# A minibinder against a Sphingomonadales phosphoglycerate mutase

A tryptophan on a target helix, with arginine and aspartate close by, marked this site on the phosphoglycerate/bisphosphoglycerate mutase from Sphingomonadales. All structures and effects here came from computational prediction, and real binding may differ.

Target sequence: MSCYRLHLLRHGEPVQPGLMLGRTDMAPTPEGIDQCLRQARGLDVDQLIASHLERCRLPAEAIGAEQDMTPALDPRWRELDFGDWDGRAAADLDAEALGRFWADPDTSPPPGGERWSDLVDRISAALSGLTPRPTLILTHGGPMRAALHLLCGFDMSQLWSFDLPYGALLSFQVWPGEQPSAQLTGLGR

Starting binder, 65 residues: MREFDAGNVNERRATVEYDGETYRVVIVYDKATDTVYLYLNGEEYSDPDSDLYKEVIAEAARGWQ

The two are predicted to dock like this:
């Protein structure tokens, strides 16, 4: 069974980075688009997928224009639904509630939002349905950590050891199947 | 640093820049007591109403979006 290359690229800086951005649809800065363009150059891919949210879609369209590809939009690659916190300034939230969420996002989800396990389930479905060919996916910090968990077996306590700033690129060699497995082959910041 | 039962805690670590200073941050959630502890550069910081506490927690959560 042949393998394929998979690249996950976190969107660049959004125009208001101080907000809790799940469902809130916010554009990246022009510099945020440039972050993504630089990370995508030199990748040899023939499939481009993006979260439908503007901060991923707009860089994906720019990459697609440079590489003569149209991105396929897949909302399963969107960020965690922050529920009642969505669109609010993080500094205005109850700091202890935010701390509990940050430390254990499955037990302590955003009120009215998704648990970590809900995010993992939809990323699992997206990965299982992926055509096995060289692929770039524009996505968010949460889905990238869900992919590390699903493909490589990292648990929650280890996932935040990966520094995934705006424009971060994860690269994998993936062995396809119903339960895909992978090696992490690169982290580009 | 407090002693914690390993099976009852989750930890998150980050480096956070605030007001020109760099902080090594550890957030510990103790599930047994439903309590959050913040450590800045190895020292427990326990003023959750301070601007510093709020900004450090908010900055540490920025890995989502």
């Amino acid at each position: 069974m042949s393998c394929y290359r998979l690249h996950l690229l976190r969107h660049g800086e959004p125009v208001q980075p101080g907000l809790m951005l799940g469902r809130t649809d916010m554009a990246p800065t022009p510099e945020g688009i440039d972050q993504c363009l630089r990370q995508a150059r030199g990748l040899d891919v023939d499939q481009l997928i993006a979260s439908h949210l503007e901060r991923c879609r707009l860089p994906a369209e720019a990459i697609g224009a440079e590489q003569d590809m149209t991105p396929a939009l897949d909302p399963r690659w969107r960020e965690l639904d922050f529920g009642d916190w969505d669109g609010r300034a993080a500094a205005d939230l109850d700091a202890e509630a935010l701390g509990r969420f940050w430390a254990d996002p499955d037990t302590s989800p955003p009120p009215g939002g998704e648990r970590w396990s809900d995010l993992v389930d939809r990323i699992s479905a997206a990965l299982s349905g992926l055509t096995p060919r060289p692929t770039l996916i524009l996505t968010h910090g949460g889905p990238m950590r869900a992919a590390l968990h699903l493909l490589c077996g990292f648990d929650m306590s280890q996932l935040w050891s990966f520094d995934l700033p705006y424009g971060a690129l994860l690269s994998f060699q993936v062995w396809p199947g119903e339960q895909p497995s992978a090696q992490l082959t690169g982290l580009g910041r | 640093m407090r002693e914690f039962d390993a099976g009852n805690v989750n930890e998150r670590r980050a480096t956070v820049e605030y007001d020109g200073e760099t902080y090594r941050v550890v957030i510990v959630y103790d599930k047994a007591t439903d309590t959050v502890y913040l450590y800045l550069n190895g020292e427990e910081y326990s003023d959750p109403d301070s601007d510093l506490y709020k900004e450090v927690i908010a900055e540490a959560a920025r890995g989502w979006q």

The binder's strands and helix met around that tryptophan, target Trp102. Near the binder's C-terminus, Trp64 sat in a largely hydrophobic pocket and Gln65 made hydrogen bonds. Each mutant was compared with the template, the best design up to that point. All substitutions were in the binder.

## Phenylalanine in place of Tyr29

Predicted affinity was essentially unchanged, and the template stayed. Without its hydroxyl, this strand residue still lay against target Arg100 and also touched Ala103, suggesting that the hydroxyl contributed little.

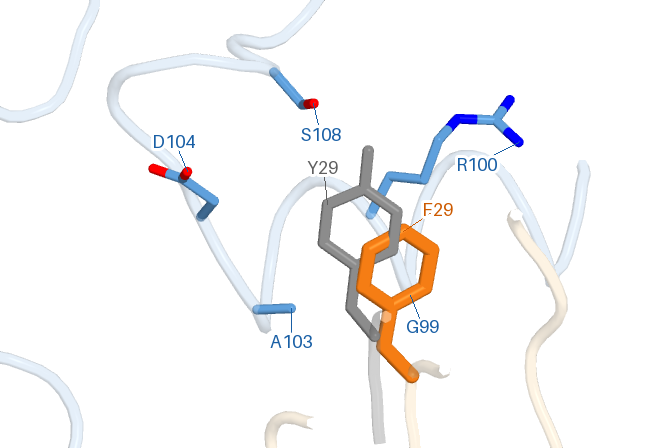
Phenylalanine in place of Tyr29 near target Arg100 and Ala103, with the old side chain gray, the new one orange and target residues blue. Each close-up shows one of several predicted models, with close polar atoms joined by dashes; the text counts only contacts that most of the models share.

## Histidine in place of Arg13, arginine in place of Lys31, alanine in place of Gly63

These substitutions were predicted to be tolerated, without improving on the template. Positions 13 and 31 had little or no target contact either way. In the helix, Ala63 gave up glycine's backbone hydrogen bond to target Arg145 and leaned on target Trp160, perhaps an even exchange.

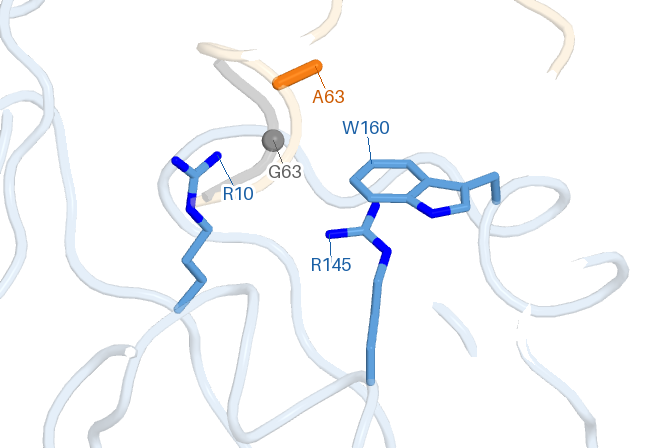
Alanine in place of Gly63, near target Arg145 and Trp160.

## Phenylalanine in place of Tyr29, valine in place of Ala58, asparagine in place of Gln65

This mutant was inferior by the score and was dropped. The model could not place it reliably, so its contacts were unknown. Since Phe29 alone had been neutral, suspicion fell on the branched valine where alanine had met target Ala90, or on the shortened terminal side chain.

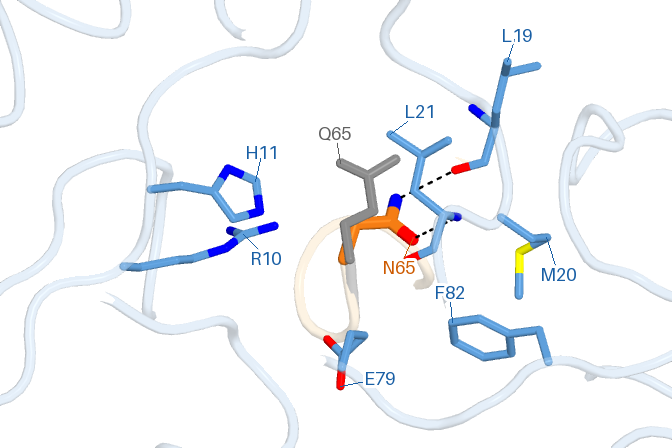
Asparagine in place of Gln65, near target Leu19, Leu21 and Glu79.

## Histidine in place of Tyr29, valine in place of Ile57, glutamate in place of Gln65

Predicted affinity held about level, leaving the template in place. His29 still rested on target Arg100, while the smaller Val57 kept target Leu98 but lost Ala95. Glu65 retained hydrogen bonds to target His11, His140 and Tyr166 and lost others. The contacts did not explain why these losses cost so little.

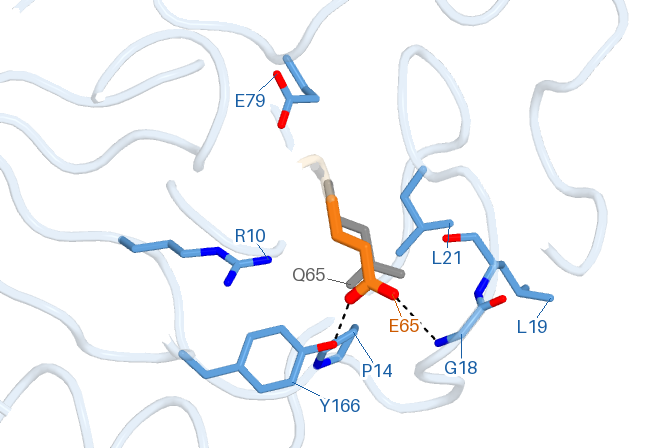
Glutamate in place of Gln65, near target Gly18 and Tyr166.

## Isoleucine in place of Ala14, leucine in place of Arg62

Predicted affinity rose, and this mutant became the template. Arg62 had bonded through its backbone to target Arg10, whereas leucine settled against target Gly18, Leu19 and Ala90, a patch plausibly better suited to a nonpolar side chain. On the first strand, Ile14 lacked alanine's steady contact with target Trp102, though later models showed it there. Neither substitution was tested alone.

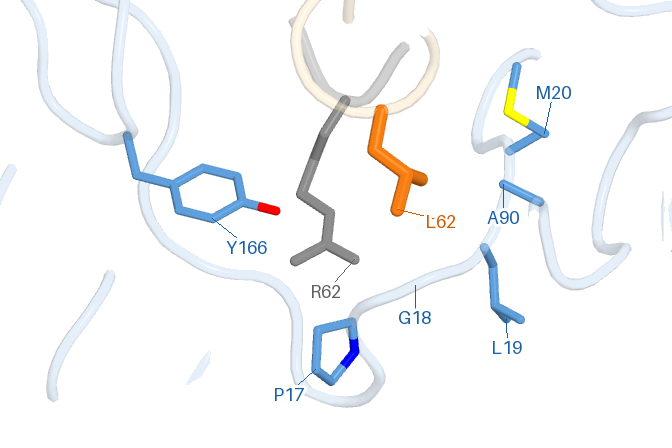
Leucine in place of Arg62, beside target Gly18, Leu19 and Ala90.

## Threonine in place of Pro48, serine in place of Gln65

The pair was expected to hurt and was discarded. Threonine lost the loop proline's contact with target Glu96. Glutamine's side chain had hydrogen-bonded to the backbone of target Leu19 and Leu21, which serine was probably too short to reach. Either loss could have mattered.

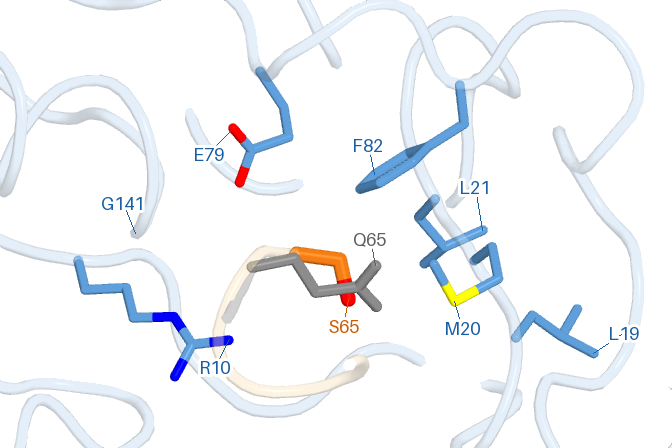
Serine in place of Gln65, near target Leu19 and Leu21.

## Phenylalanine in place of Tyr53

This substitution was predicted to be advantageous and was carried forward. Both rings lay against target Ala95, whose methyl group offers a hydroxyl no partner. Binder Lys54 now also touched that alanine, and binder Lys31 formed a salt bridge with target Asp104, so the benefit may have been partly indirect.

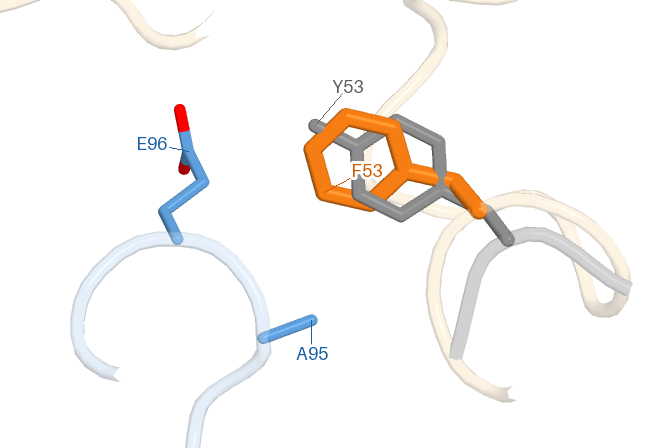
Phenylalanine in place of Tyr53, beside target Ala95 and Glu96.

## Tyrosine in place of Arg12

Predicted affinity fell, so arginine stayed on the first strand. Tyrosine kept its contacts with target Trp102, Ala103 and Met156 and added Ser157 and Trp160. However, binder Asn10 and Lys31 lost contacts with target Asp104, a region that may favor a flexible, positive neighbor.

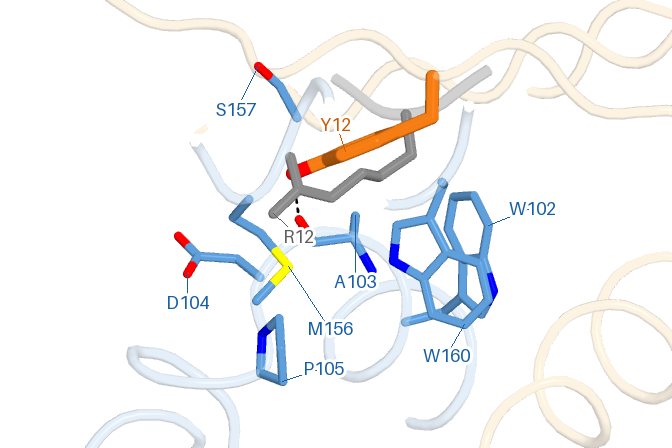
Tyrosine in place of Arg12, near target Trp102, Met156 and Trp160.

## Serine in place of Gly63

The mutant had lower predicted affinity and was set aside. Like glycine, serine only grazed target Arg145 and Trp160, and it brushed Trp102 too. The salt bridge from binder Lys31 to target Asp104 disappeared, but nothing local clearly explained the decline.

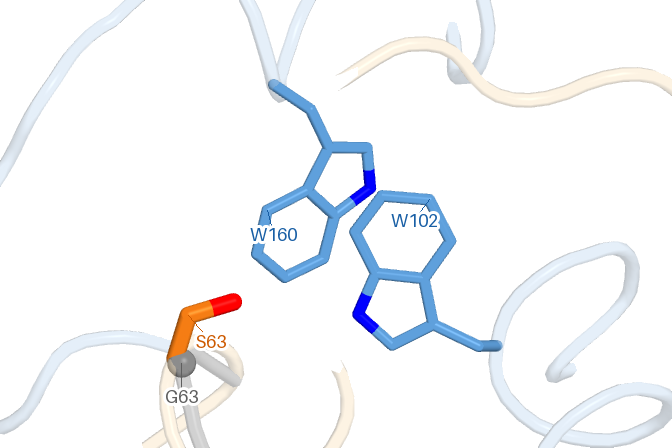
Serine in place of Gly63, near target Trp102 and Trp160.

## Phenylalanine in place of Trp64

This substitution was predicted to be damaging, and the template stood. Phenylalanine stayed in the pocket formed by target Leu80, Phe101, Trp116 and Trp160, gaining Phe82 and backbone hydrogen bonds to Gly142 and Arg145. It lost target Trp102 and Leu119, so the smaller ring may have filled the space less well in this setting.

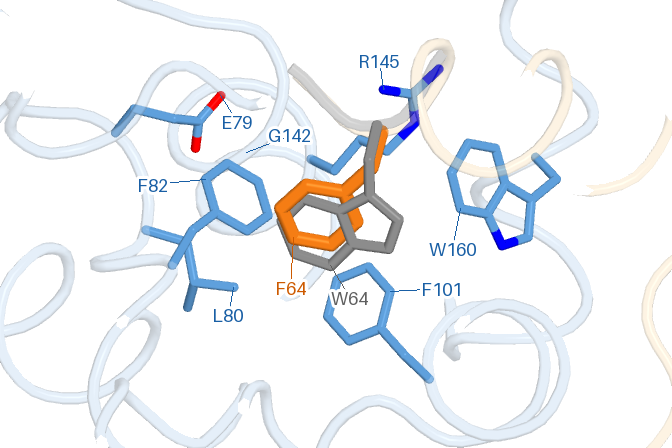
Phenylalanine in place of Trp64, among target Leu80, Phe82, Phe101 and Trp160.

## Valine in place of Ile14, isoleucine in place of Leu62

Together these were inferior by the score, and neither was kept. Ile14 had by then spanned target Trp102 and Trp160, but valine reached only Trp102. Ile62, branching closer to the backbone, lost target Leu19. Both substitutions trimmed nonpolar contact, a possible cause.

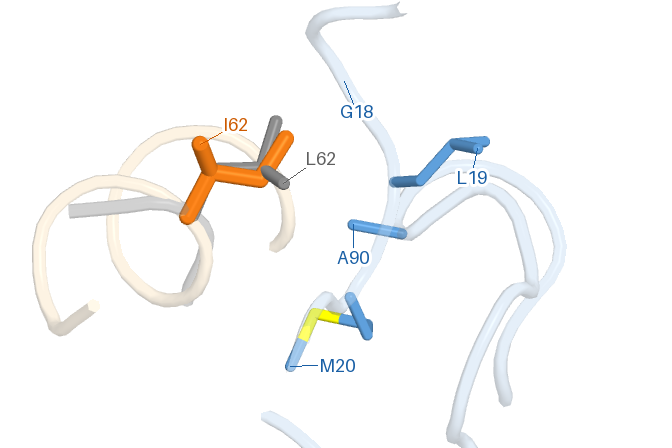
Isoleucine in place of Leu62, near target Gly18, Leu19 and Ala90.

## Valine in place of Ala60, lysine in place of Gly63, phenylalanine in place of Trp64

Predicted affinity was higher, making this the new template. Val60 remained on target Trp102 with more nonpolar bulk. Unlike the glycine, Lys63 lay against target Trp160 and bonded through its backbone to Arg145. Phe64 now reached target Leu119. Because Phe64 alone had been expected to hurt, the gain presumably depended on one or both neighbors.

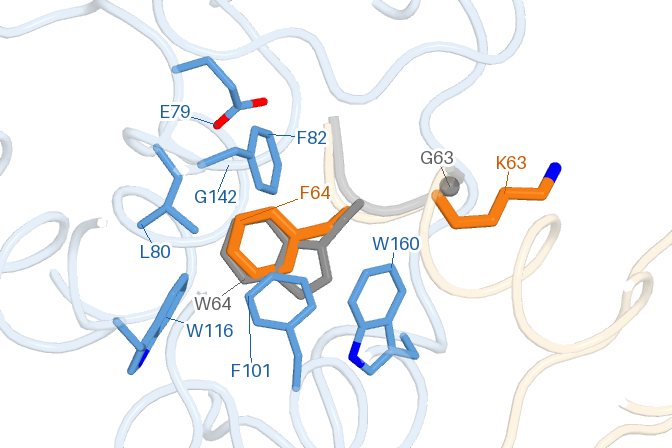
Phenylalanine in place of Trp64 and lysine in place of Gly63, near target Phe101, Trp116 and Trp160.

## Aspartate in place of Tyr29

Aspartate was expected to hurt and was not adopted. It formed a salt bridge with target Arg100 but lost tyrosine's contact with target Asp104. A negative charge near that aspartate, or the cost of shedding water, may have outweighed the bridge.

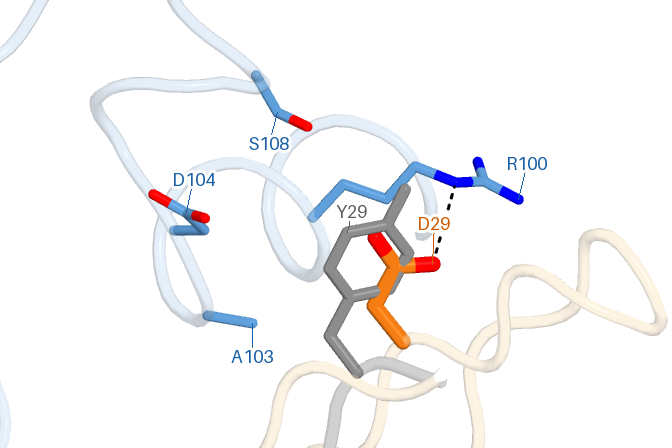
Aspartate in place of Tyr29, near target Arg100 and Asp104.

## Proline in place of Ala6, valine in place of Tyr29

The pair was expected to help, and both entered the template. Loop position 6 made no lasting target contact before or after. Val29 kept target Arg100 and lost Asp104, while binder Asp34 traded its salt bridge with that arginine for packing and a backbone hydrogen bond. Valine suits strands and proline stiffens loops, so either could have contributed.

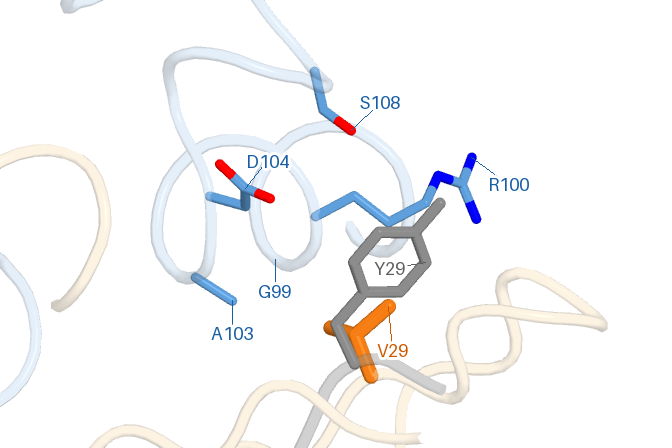
Valine in place of Tyr29, near target Arg100 and Asp104.

## Tryptophan in place of Pro48, glutamate in place of Lys63

Predicted affinity fell sharply, and the mutant was rejected. Trp48 added target Ala95 to proline's contact with Glu96, and Glu63 replaced a backbone hydrogen bond to target Arg145 with a salt bridge. These apparent gains did not explain the result, although binder Phe53 lost target Glu96, perhaps crowded by the tryptophan.

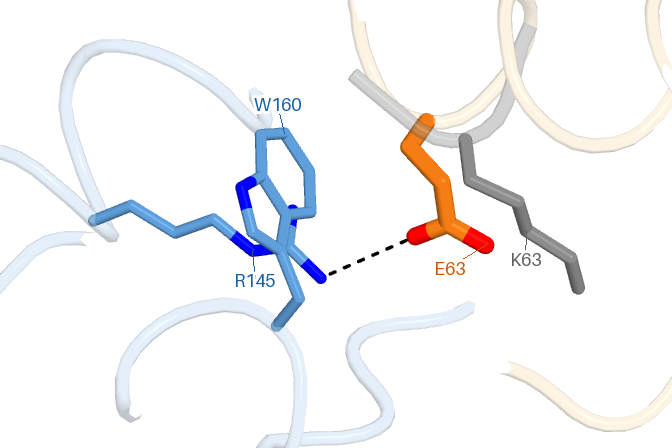
Glutamate in place of Lys63, beside target Arg145 and Trp160.

## Arginine in place of Lys54, tryptophan in place of Val60

This mutant was far inferior by the score, so the template remained. Arg54 exchanged packing on target Ala95 for a hydrogen bond to the backbone of Ala91. Trp60 still met target Trp102, but binder Phe64 lost target Pro105 and Leu119. The bulky ring may have unseated the helix end, though its effect was not isolated.

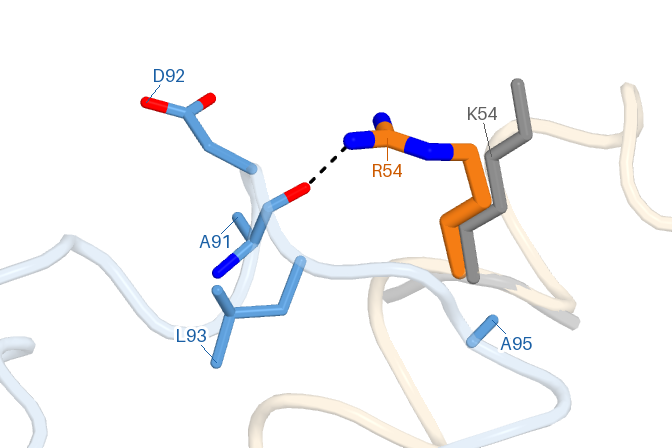
Arginine in place of Lys54, near target Ala91 and Ala95.

## Threonine in place of Asp34

Predicted affinity was much lower, and aspartate was retained. On the third strand, threonine touched target Gly99 and Arg100 but lost the backbone hydrogen bond to that arginine, along with the complementary charge. Binder Asn10 lost target Asp104 and binder Arg12 lost target Trp102, suggesting that the sheet had shifted.

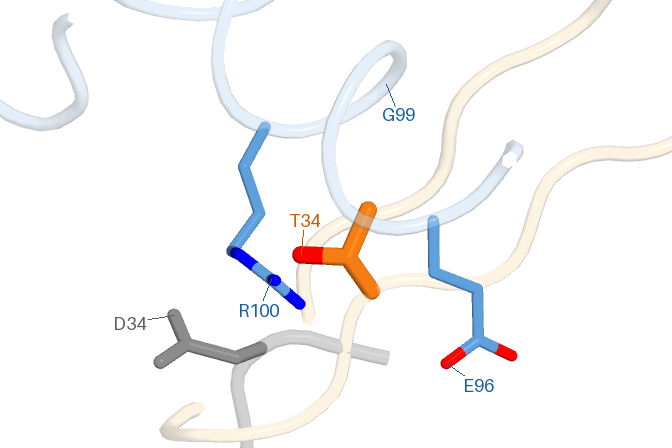
Threonine in place of Asp34, beside target Gly99 and Arg100.

## The resulting design

The best design was the template that had gained Pro6 and Val29. It also carried Ile14, Phe53, Val60, Leu62, Lys63 and Phe64. Its interface was modelled with confidence, and its predicted affinity was far higher than at the start.

Final sequence: MREFDPGNVNERRITVEYDGETYRVVIVVDKATDTVYLYLNGEEYSDPDSDLFKEVIAEVALKFQ

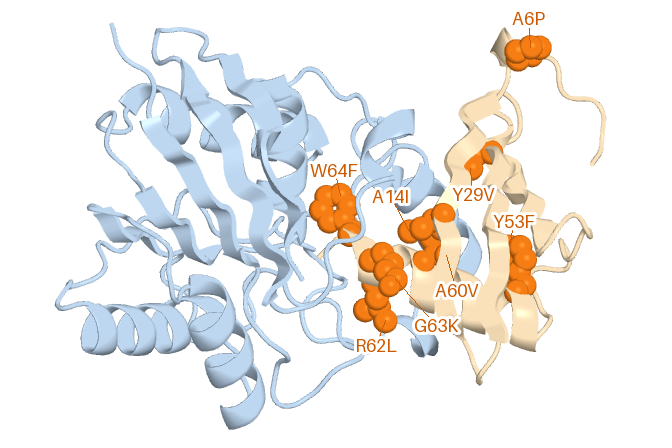
The final complex, with the target pale blue, the binder pale orange and side chains that differ from the start as orange spheres.

## What the predictions favored

The predictions favored nonpolar binder side chains around target Trp102 (Ile14, Ile27, Val60) and along target Ala90 to Gly99 (Phe53, Ile57, Ala58, Leu62). The pocket by target Phe101 and Trp116 took an aromatic residue at binder position 64, with phenylalanine favored only alongside Val60 and Lys63.

On the polar side, they favored binder Asp34 and an uncharged residue 29 against target Arg100, Arg12 beside target Ala103, and a residue 65 long enough to bond to the target backbone near Leu19.

They disfavored aspartate at binder position 29, threonine at 34, tyrosine at 12 and serine at 63, as well as combinations with tryptophan at 48 or 60. An extra salt bridge or wider contact did not by itself raise predicted affinity.